# Tuning a nanobody against a small ubiquitin-related modifier

The target is a small ubiquitin-related modifier (SUMO) from Panagrolaimus sp. JU765: MSENEQKPQNNAEGGGIQAQDYIKLIVVGLDGIEVHFRVKYGASMEKLKKSYCECTGLHVNCFRFLFDGSRFGDEDTPKTLEMEENDVVQTFPELPCCLRCATAMKQK

The starting binder is a 116-residue nanobody: EVQLQASGGGLVQAGGSLRLSCAASRSLSSLYSYGWYRQAPGKQRELVASISKRGNPYYPDSVKGRFAISRDNAENTVYLQMNSLKPEDTAVYYCNTLDSRARYFWGQGTQVTVSS

Predicted complex (target, then binder):
Amino acid sequence: MSENEQKPQNNAEGGGIQAQDYIKLIVVGLDGIEVHFRVKYGASMEKLKKSYCECTGLHVNCFRFLFDGSRFGDEDTPKTLEMEENDVVQTFPELPCCLRCATAMKQK
Amino acid sequence: EVQLQASGGGLVQAGGSLRLSCAASRSLSSLYSYGWYRQAPGKQRELVASISKRGNPYYPDSVKGRFAISRDNAENTVYLQMNSLKPEDTAVYYCNTLDSRARYFWGQGTQVTVSS
Repeated sequence: MSENEQKPQNNAEGGGIQAQDYIKLIVVGLDGIEVHFRVKYGASMEKLKKSYCECTGLHVNCFRFLFDGSRFGDEDTPKTLEMEENDVVQTFPELPCCLRCATAMKQK
Repeated sequence: EVQLQASGGGLVQAGGSLRLSCAASRSLSSLYSYGWYRQAPGKQRELVASISKRGNPYYPDSVKGRFAISRDNAENTVYLQMNSLKPEDTAVYYCNTLDSRARYFWGQGTQVTVSS
């Protein structure tokens, strides 16, 4: 621990975004429908994916989720992806969804 | 609001190449991402290439290694270089952009036909 608490002018704003902090993300599909989410910075992106599917009425396996040109996994978080307030997640159609696949996801 | 003008479609033999262009009415640097899509009759529109604001490209497996997206900020134009074309690449091709407020803007389509 540095005792230099007297350096307020030397980029003194403290730590980064904490895992319990919330940021707003925008998820948008090709149909132009956007859904805004407030997510904890340290929380799994699996919850965001499931919430989007509930809002759209479609199964999660119906979508490919991209951030900054890359797909991301359920274990990723806004922190691991280095997301910022108002960042955009794009969704694209995936394989035709099936009821069995969506049911298996809900059991997890 | 962004207006987009796609061009460069046409008839080409299998194995050939085409380069599509999408000219934008606004500076590309103010946009979040850009994409090329295609739609064959009776099929849903599918992404064939996108490029993020930071220049990160994405390609689905069906075109990876054959198609290349690029952009020219000085010309406000996004390109799709299509090589090793196959008859199954036949479709109407569309470009779009996504602005910083998560709004999509679409260009008119350009027909690409690949003969065997």

Residues are numbered sequentially along each chain, without an antibody numbering scheme. Every structure and outcome here is a computed prediction, untested by experiment.

The site lies across the target's strands and adjoining loops. One part is largely hydrophobic, with I26, V28, L30, V88 and F92 around the polar Q90. The nanobody covers it with CDR1, CDR3 and framework residues Y37, L47 and W106. The other part, faced by CDR2, is more charged and includes target R64, L66, D68 and R71.

Each mutant is made from and compared with the template, meaning the best design so far. Substitutions always refer to the binder.

## 1. Y58W, A102V and Y104S

Carrying Y58W, A102V and Y104S, the binder is predicted to bind far worse than the template. In the template, Y58 in CDR2 lies against target R64, L66 and R71 and hydrogen-bonds to R64. In CDR3, A102 touches target I26, V28 and V88, while Y104 covers V28 and L30 and hydrogen-bonds to Q90.

The mutant has no reliable bound structure. Serine probably cannot replace the broad surface of Y104, and the other two substitutions add bulk, but their effects cannot be separated.

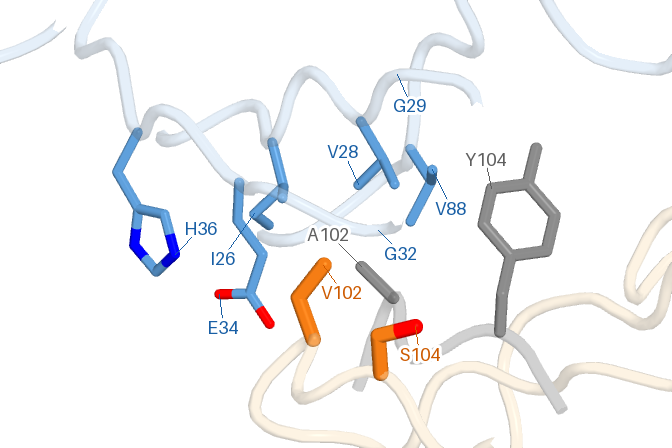
A102V and Y104S near target I26, V28 and V88, with old side chains in gray, new ones in orange and target residues in blue. Here and below, any dashes link polar atoms that lie close in one sampled model; only those that persist from model to model count as bonds in the text.

## 2. R54I, P57W and L98F

Predicted engagement of the target by the R54I, P57W and L98F mutant wanes sharply. Isoleucine cannot form the salt bridge that R54 in CDR2 makes with target D68. Tryptophan replaces a CDR2 proline that only grazes target G69, and phenylalanine enlarges a CDR3 side chain already resting on target V28 and Q90. Lost charge pairing or crowding could each be responsible, but the mutant's placement is too uncertain to tell.

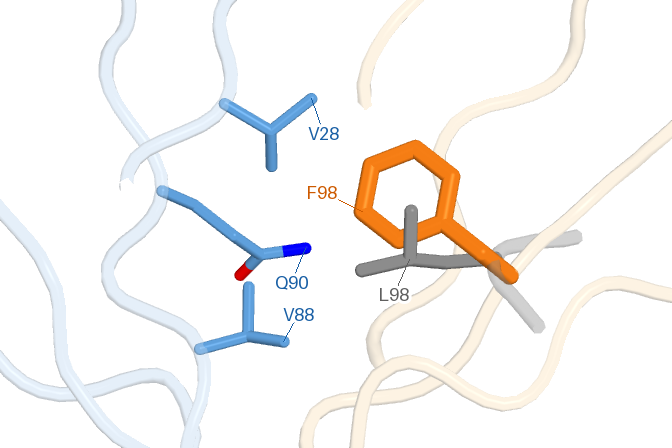
L98F beside target V28, V88 and Q90.

## 3. S50T

With S50T, predicted binding improves. S50 in CDR2 has no consistent contact with the target, whereas threonine lightly brushes target L66 and Q90. It keeps the hydroxyl and adds a methyl group, which may fill a little space at the interface, though such faint contacts are only a partial explanation. This mutant becomes the template.

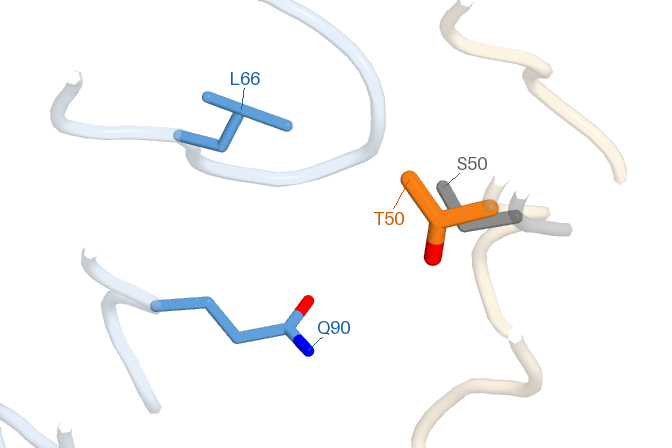
S50T near target L66 and Q90.

## 4. Y58R and Y104D

The Y58R and Y104D mutant loses much of its predicted affinity and has no dependable binding position. Both substitutions exchange an aromatic ring for a charge. Arginine at 58 would bring positive charge toward target R64 and R71, and aspartate at 104 would face the hydrophobic target V28 and L30. Either mismatch could account for the loss.

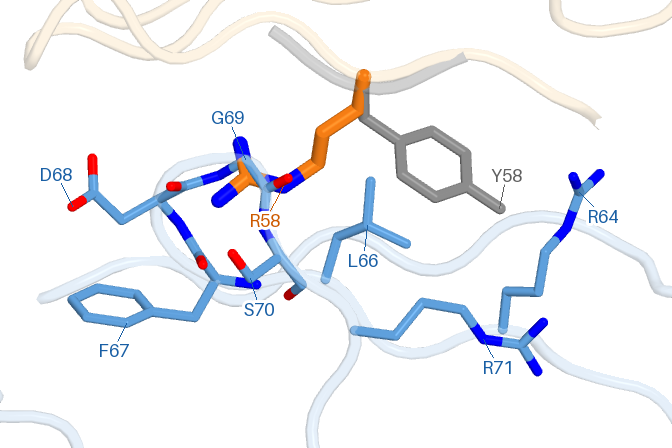
Y58R, overlaid on the template's pose, near target R64, L66 and R71.

## 5. Y32L and Y104W

Carrying Y32L and Y104W, the binder is expected to bind much more weakly than the template. Here Y32 in CDR1 rests on target V88 and hydrogen-bonds to its backbone and to D87, bonds that a leucine side chain cannot make. Tryptophan keeps position 104 aromatic but is larger and lacks the hydroxyl suited to bonding with target Q90. No trustworthy complex emerges, and the roles of the two substitutions remain unresolved.

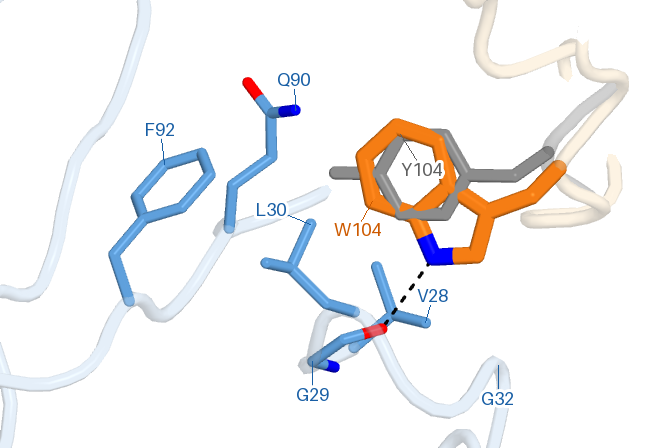
Y104W beside target V28, L30 and Q90.

## 6. Y32I and A102I

Modelled engagement of the target by the Y32I and A102I mutant intensifies. I32 gives up the tyrosine's hydrogen bonds and only skims target V88. I102 keeps the alanine's contacts with target I26, V28 and V88 and also reaches E34. Elsewhere, binder T50 settles against target F92, while Y58 loses its hydrogen bond to target R64, and L98 and Y104 lose contact with target V28.

A larger aliphatic side chain at 102 plausibly suits this hydrophobic strand surface, although neither substitution is tested alone. The pair does show that the hydrogen bonds of Y32 are dispensable in this setting. Both isoleucines join T50 in the template.

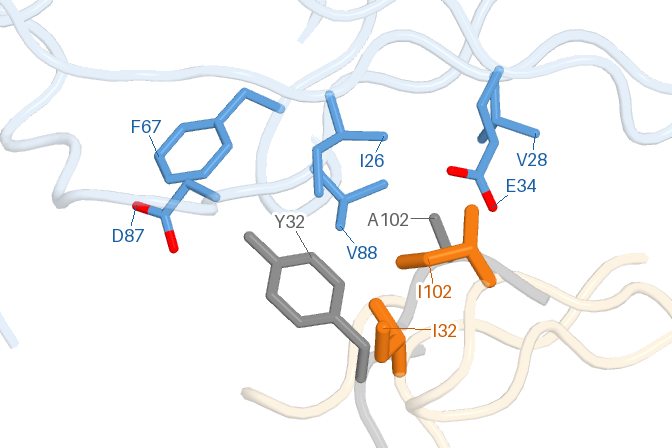
A102I and Y32I with target I26, V28, E34, D87 and V88.

## 7. S52L

With S52L, predicted binding weakens greatly, and the binder can no longer be placed with confidence. S52 in CDR2 sits against target D68 and hydrogen-bonds to it, alongside binder R54 and N56. Leucine removes the hydroxyl and puts hydrocarbon next to a carboxylate. Since this is the only substitution, the result suggests that a small polar side chain matters here.

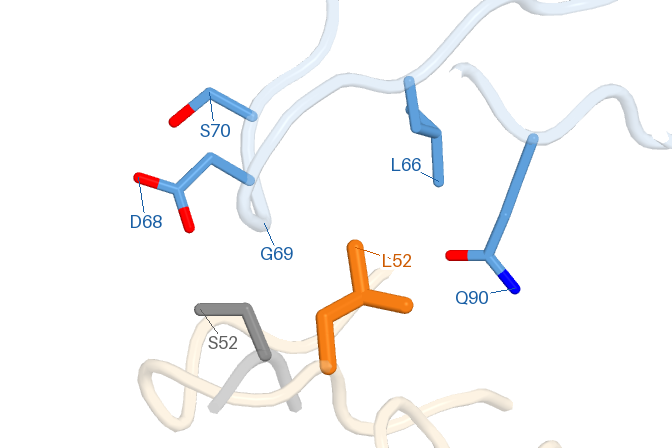
S52L near target L66, D68 and G69.

## 8. T50R, N56Y and Y58S

The T50R, N56Y and Y58S mutant suffers a large drop in predicted affinity. Arginine puts a long, charged side chain where T50 meets target F92. Tyrosine replaces N56, which hydrogen-bonds to the side chain and backbone of target D68. Serine removes the ring that lies on target R64, L66 and R71. Much of the CDR2 surface changes at once, and no credible bound structure is available to apportion the loss.

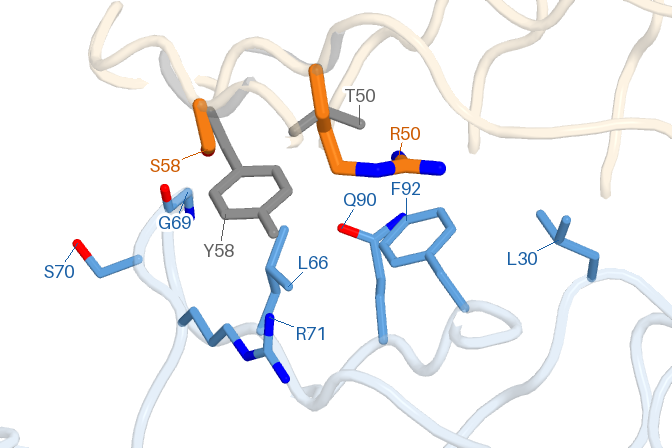
Y58S and T50R, overlaid on the template's pose, near target L66, R71 and F92.

## 9. R101T

Carrying R101T, the binder is predicted to bind about as well as the template. R101 in CDR3 makes only glancing contact with target E34, and so does threonine. An arginine near a glutamate might look valuable, but this pair forms no salt bridge in the model, which may be why the charge can go with little effect. The template keeps R101.

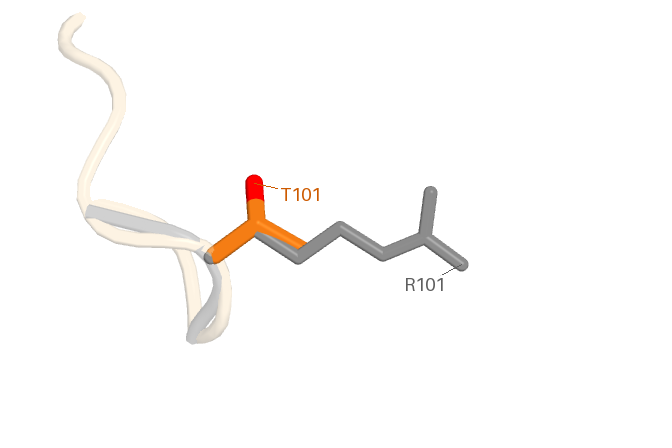
R101T, with no target residue close enough to be drawn.

## 10. Y58S

Computed engagement of the target by the Y58S mutant falls steeply. The tyrosine spans target R64, L66 and R71, whereas serine leaves all of them and just grazes G69. A flat ring can lie against both a leucine and the long side chains of arginines. Serine retains a hydroxyl, so the missing ring and its reach are the likely cause. This substitution alone could also account for the result of mutant 8.

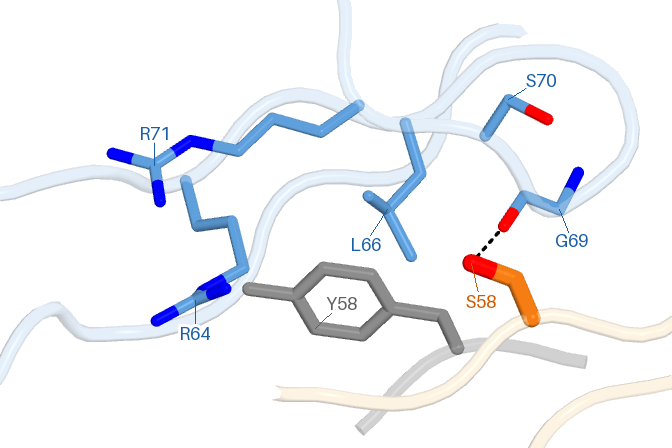
Y58S beside target R64, L66, G69 and R71.

## 11. S52Y

With S52Y, predicted binding weakens. Tyrosine lies against target F67 and D68 but loses the serine's hydrogen bond to D68. Binder Y58 gains contact with target G69, while T50 parts from target F92 and I102 from target V88.

The penalty is milder than with the smaller leucine, so size alone is not the explanation. Both replacements forfeit the serine's hydrogen bond, and tyrosine may partly compensate through its contact with F67.

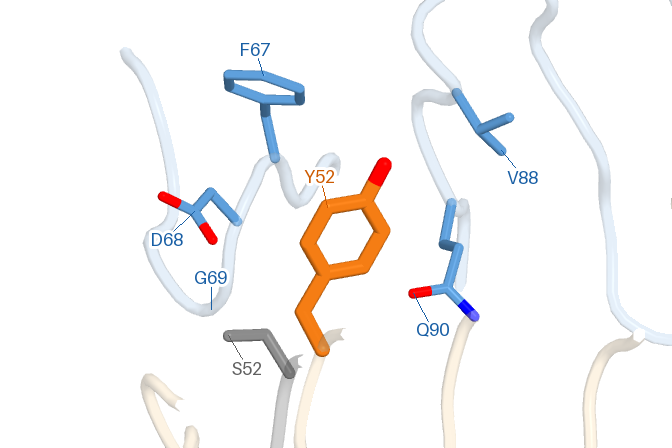
S52Y near target F67, D68 and G69.

## 12. T50I and Y58K

The T50I and Y58K mutant is predicted to lose a great deal of affinity, with no well-defined complex. Isoleucine makes position 50 larger and wholly nonpolar beside target F92. Lysine removes the ring at 58 and adds positive charge near target R64 and R71. Given the result for Y58S, lysine is the likelier cause, and the effect of T50I remains unknown.

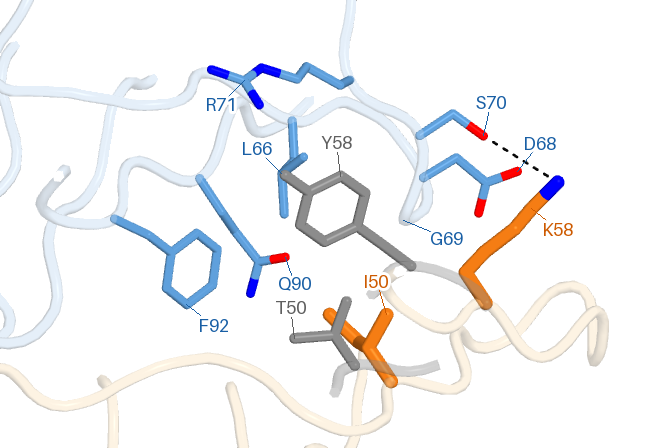
Y58K and T50I with target L66, R71 and F92.

## 13. Y58R and N96F

Carrying Y58R and N96F, the binder is modelled as binding far worse than the template. Arginine at 58 again sets like charges close together. Phenylalanine adds considerable bulk at the base of CDR3, where N96 is only just in reach of target L30. The bound arrangement is uncertain, and although the loss fits a need for a ring at 58, N96F may contribute too.

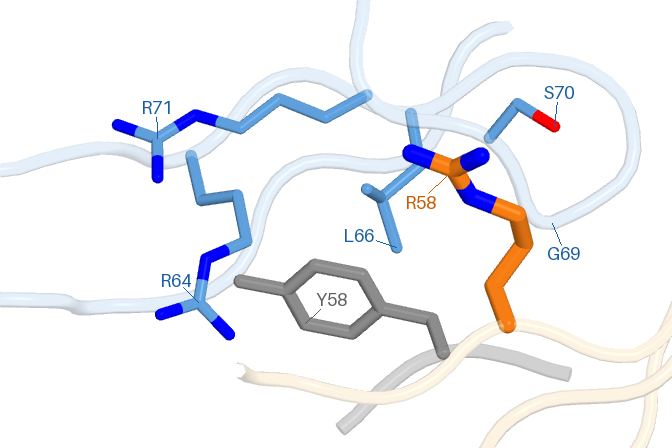
Y58R beside target R64, L66 and R71.

## 14. N96G

Predicted engagement of the target by the N96G mutant wanes. Glycine loses the asparagine's faint contact with target L30. Binder I32 gains contact with target V88, while T50 loses its contact with target F92. These small shifts do not clearly explain the result. Glycine may loosen the base of CDR3, which would make N96 useful mainly as support for the loop.

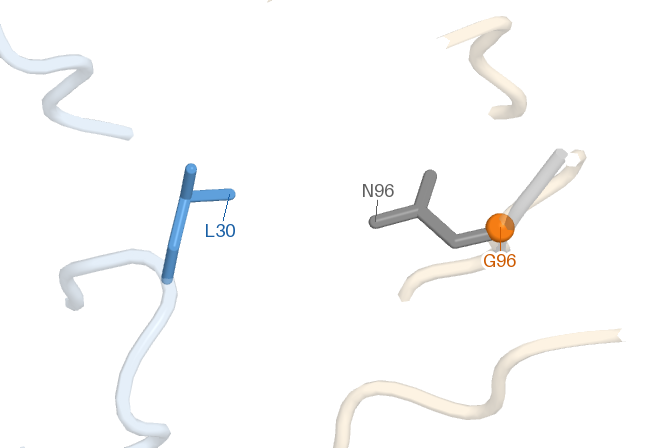
N96G near target L30.

## 15. N56Y and L98N

With N56Y and L98N, expected binding weakens severely, and no convincing pose is found. Tyrosine removes the compact amide with which N56 hydrogen-bonds to target D68. Asparagine puts a polar group in place of L98, which rests on target Q90 amid otherwise hydrophobic surface. Both parts of the site are affected, so either substitution could be responsible.

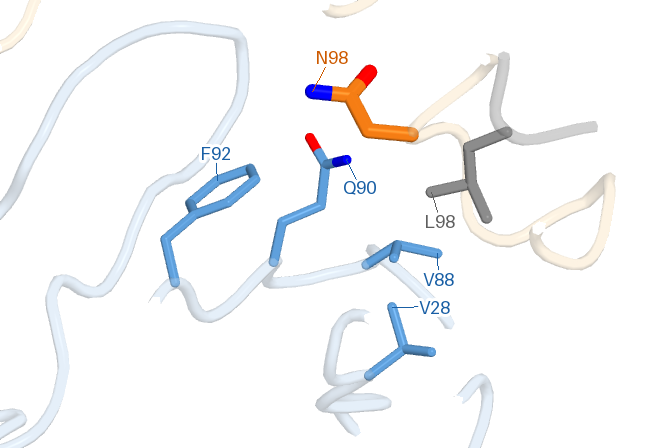
L98N, overlaid on the template's pose, near target V28, V88, Q90 and F92.

## 16. L31F, P57G and Y58H

The L31F, P57G and Y58H mutant gains predicted affinity. Position 31 in CDR1 has no lasting target contact with either side chain, and G57 skims target G69 just as proline does. H58 preserves the contacts with target R64, L66 and R71 and restores a hydrogen bond to R64. Binder S52 gains a hydrogen bond to the backbone of target D68, and I32 closes onto target V88, while T50 loses contact with target F92.

Histidine offers a compact ring that, when neutral, can accept a hydrogen bond from arginine. Glycine may also let CDR2 settle more closely around D68. The gain belongs to the three substitutions together, and all enter the template.

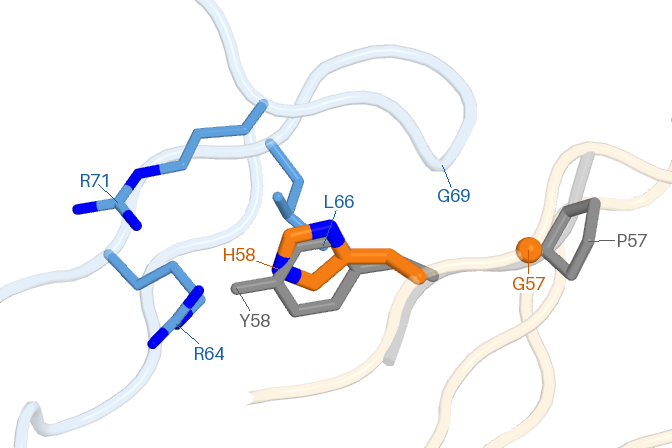
Y58H and P57G beside target R64, L66, G69 and R71.

## 17. S52L, R54T and H58Y

Carrying S52L, R54T and H58Y, the binder is predicted to bind much worse than the template and has no reliable pose. Leucine and threonine take away the S52 hydrogen bonds and the R54 salt bridge to target D68. Tyrosine at 58, which earlier templates accommodate, returns beside target R64, L66 and R71. The weakened hold on D68 is the likeliest cause, since S52L alone is highly damaging in mutant 7.

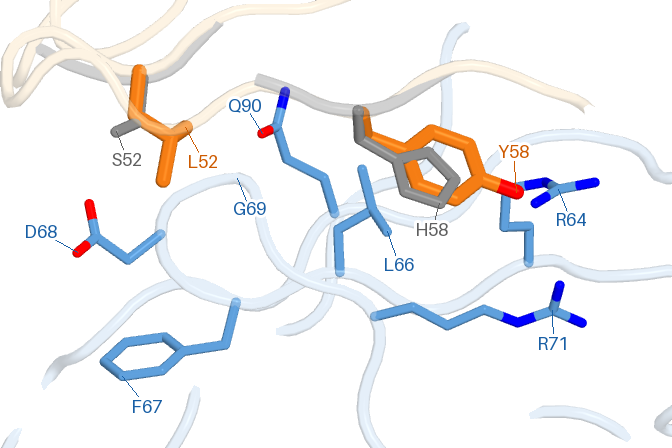
H58Y and S52L, overlaid on the template's pose, with target R64, L66, D68 and R71.

## What the predictions favor

The best design overall is mutant 16, carrying L31F, Y32I, S50T, P57G, Y58H and A102I: EVQLQASGGGLVQAGGSLRLSCAASRSLSSFISYGWYRQAPGKQRELVATISKRGNGHYPDSVKGRFAISRDNAENTVYLQMNSLKPEDTAVYYCNTLDSRIRYFWGQGTQVTVSS

Its interface is modelled with confidence, and it is predicted to bind far better than the starting nanobody.

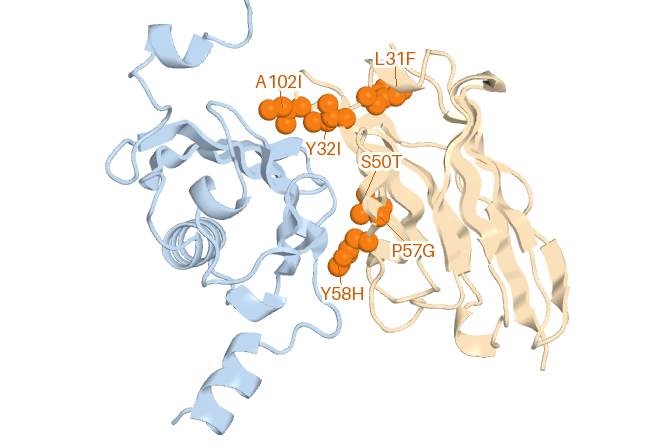
The whole final complex, with the target in pale blue, the binder in pale orange and the side chains that differ from the start as orange spheres.

On the charged part of the site, the predictions favor surrounding target D68 with polar partners: a small hydroxyl at binder position 52, a positive charge at 54 and an amide at 56. The evidence is direct for S52, whereas R54 and N56 change only in combinations. Position 58 favors a modest aromatic ring, histidine or tyrosine, lying across target R64, L66 and R71. Threonine is preferred to serine at 50.

On the hydrophobic part, the favored design sets isoleucines at 32 and 102 against target V88, with I102 also covering target I26 and V28. Binder S33 and Y104 hydrogen-bond to target Q90, and L98 rests against it. Framework residues Y37, L47 and W106 cover target L30 and F92, and Q44 and E46 touch target L95, though none of these is varied. Position 101 accepts threonine with little effect.

The predictions argue against leucine or tyrosine at 52, serine at 58 and glycine at 96. Positive charge at 58 and any replacement of Y104 also call for caution, although that evidence comes only from mutants with several substitutions.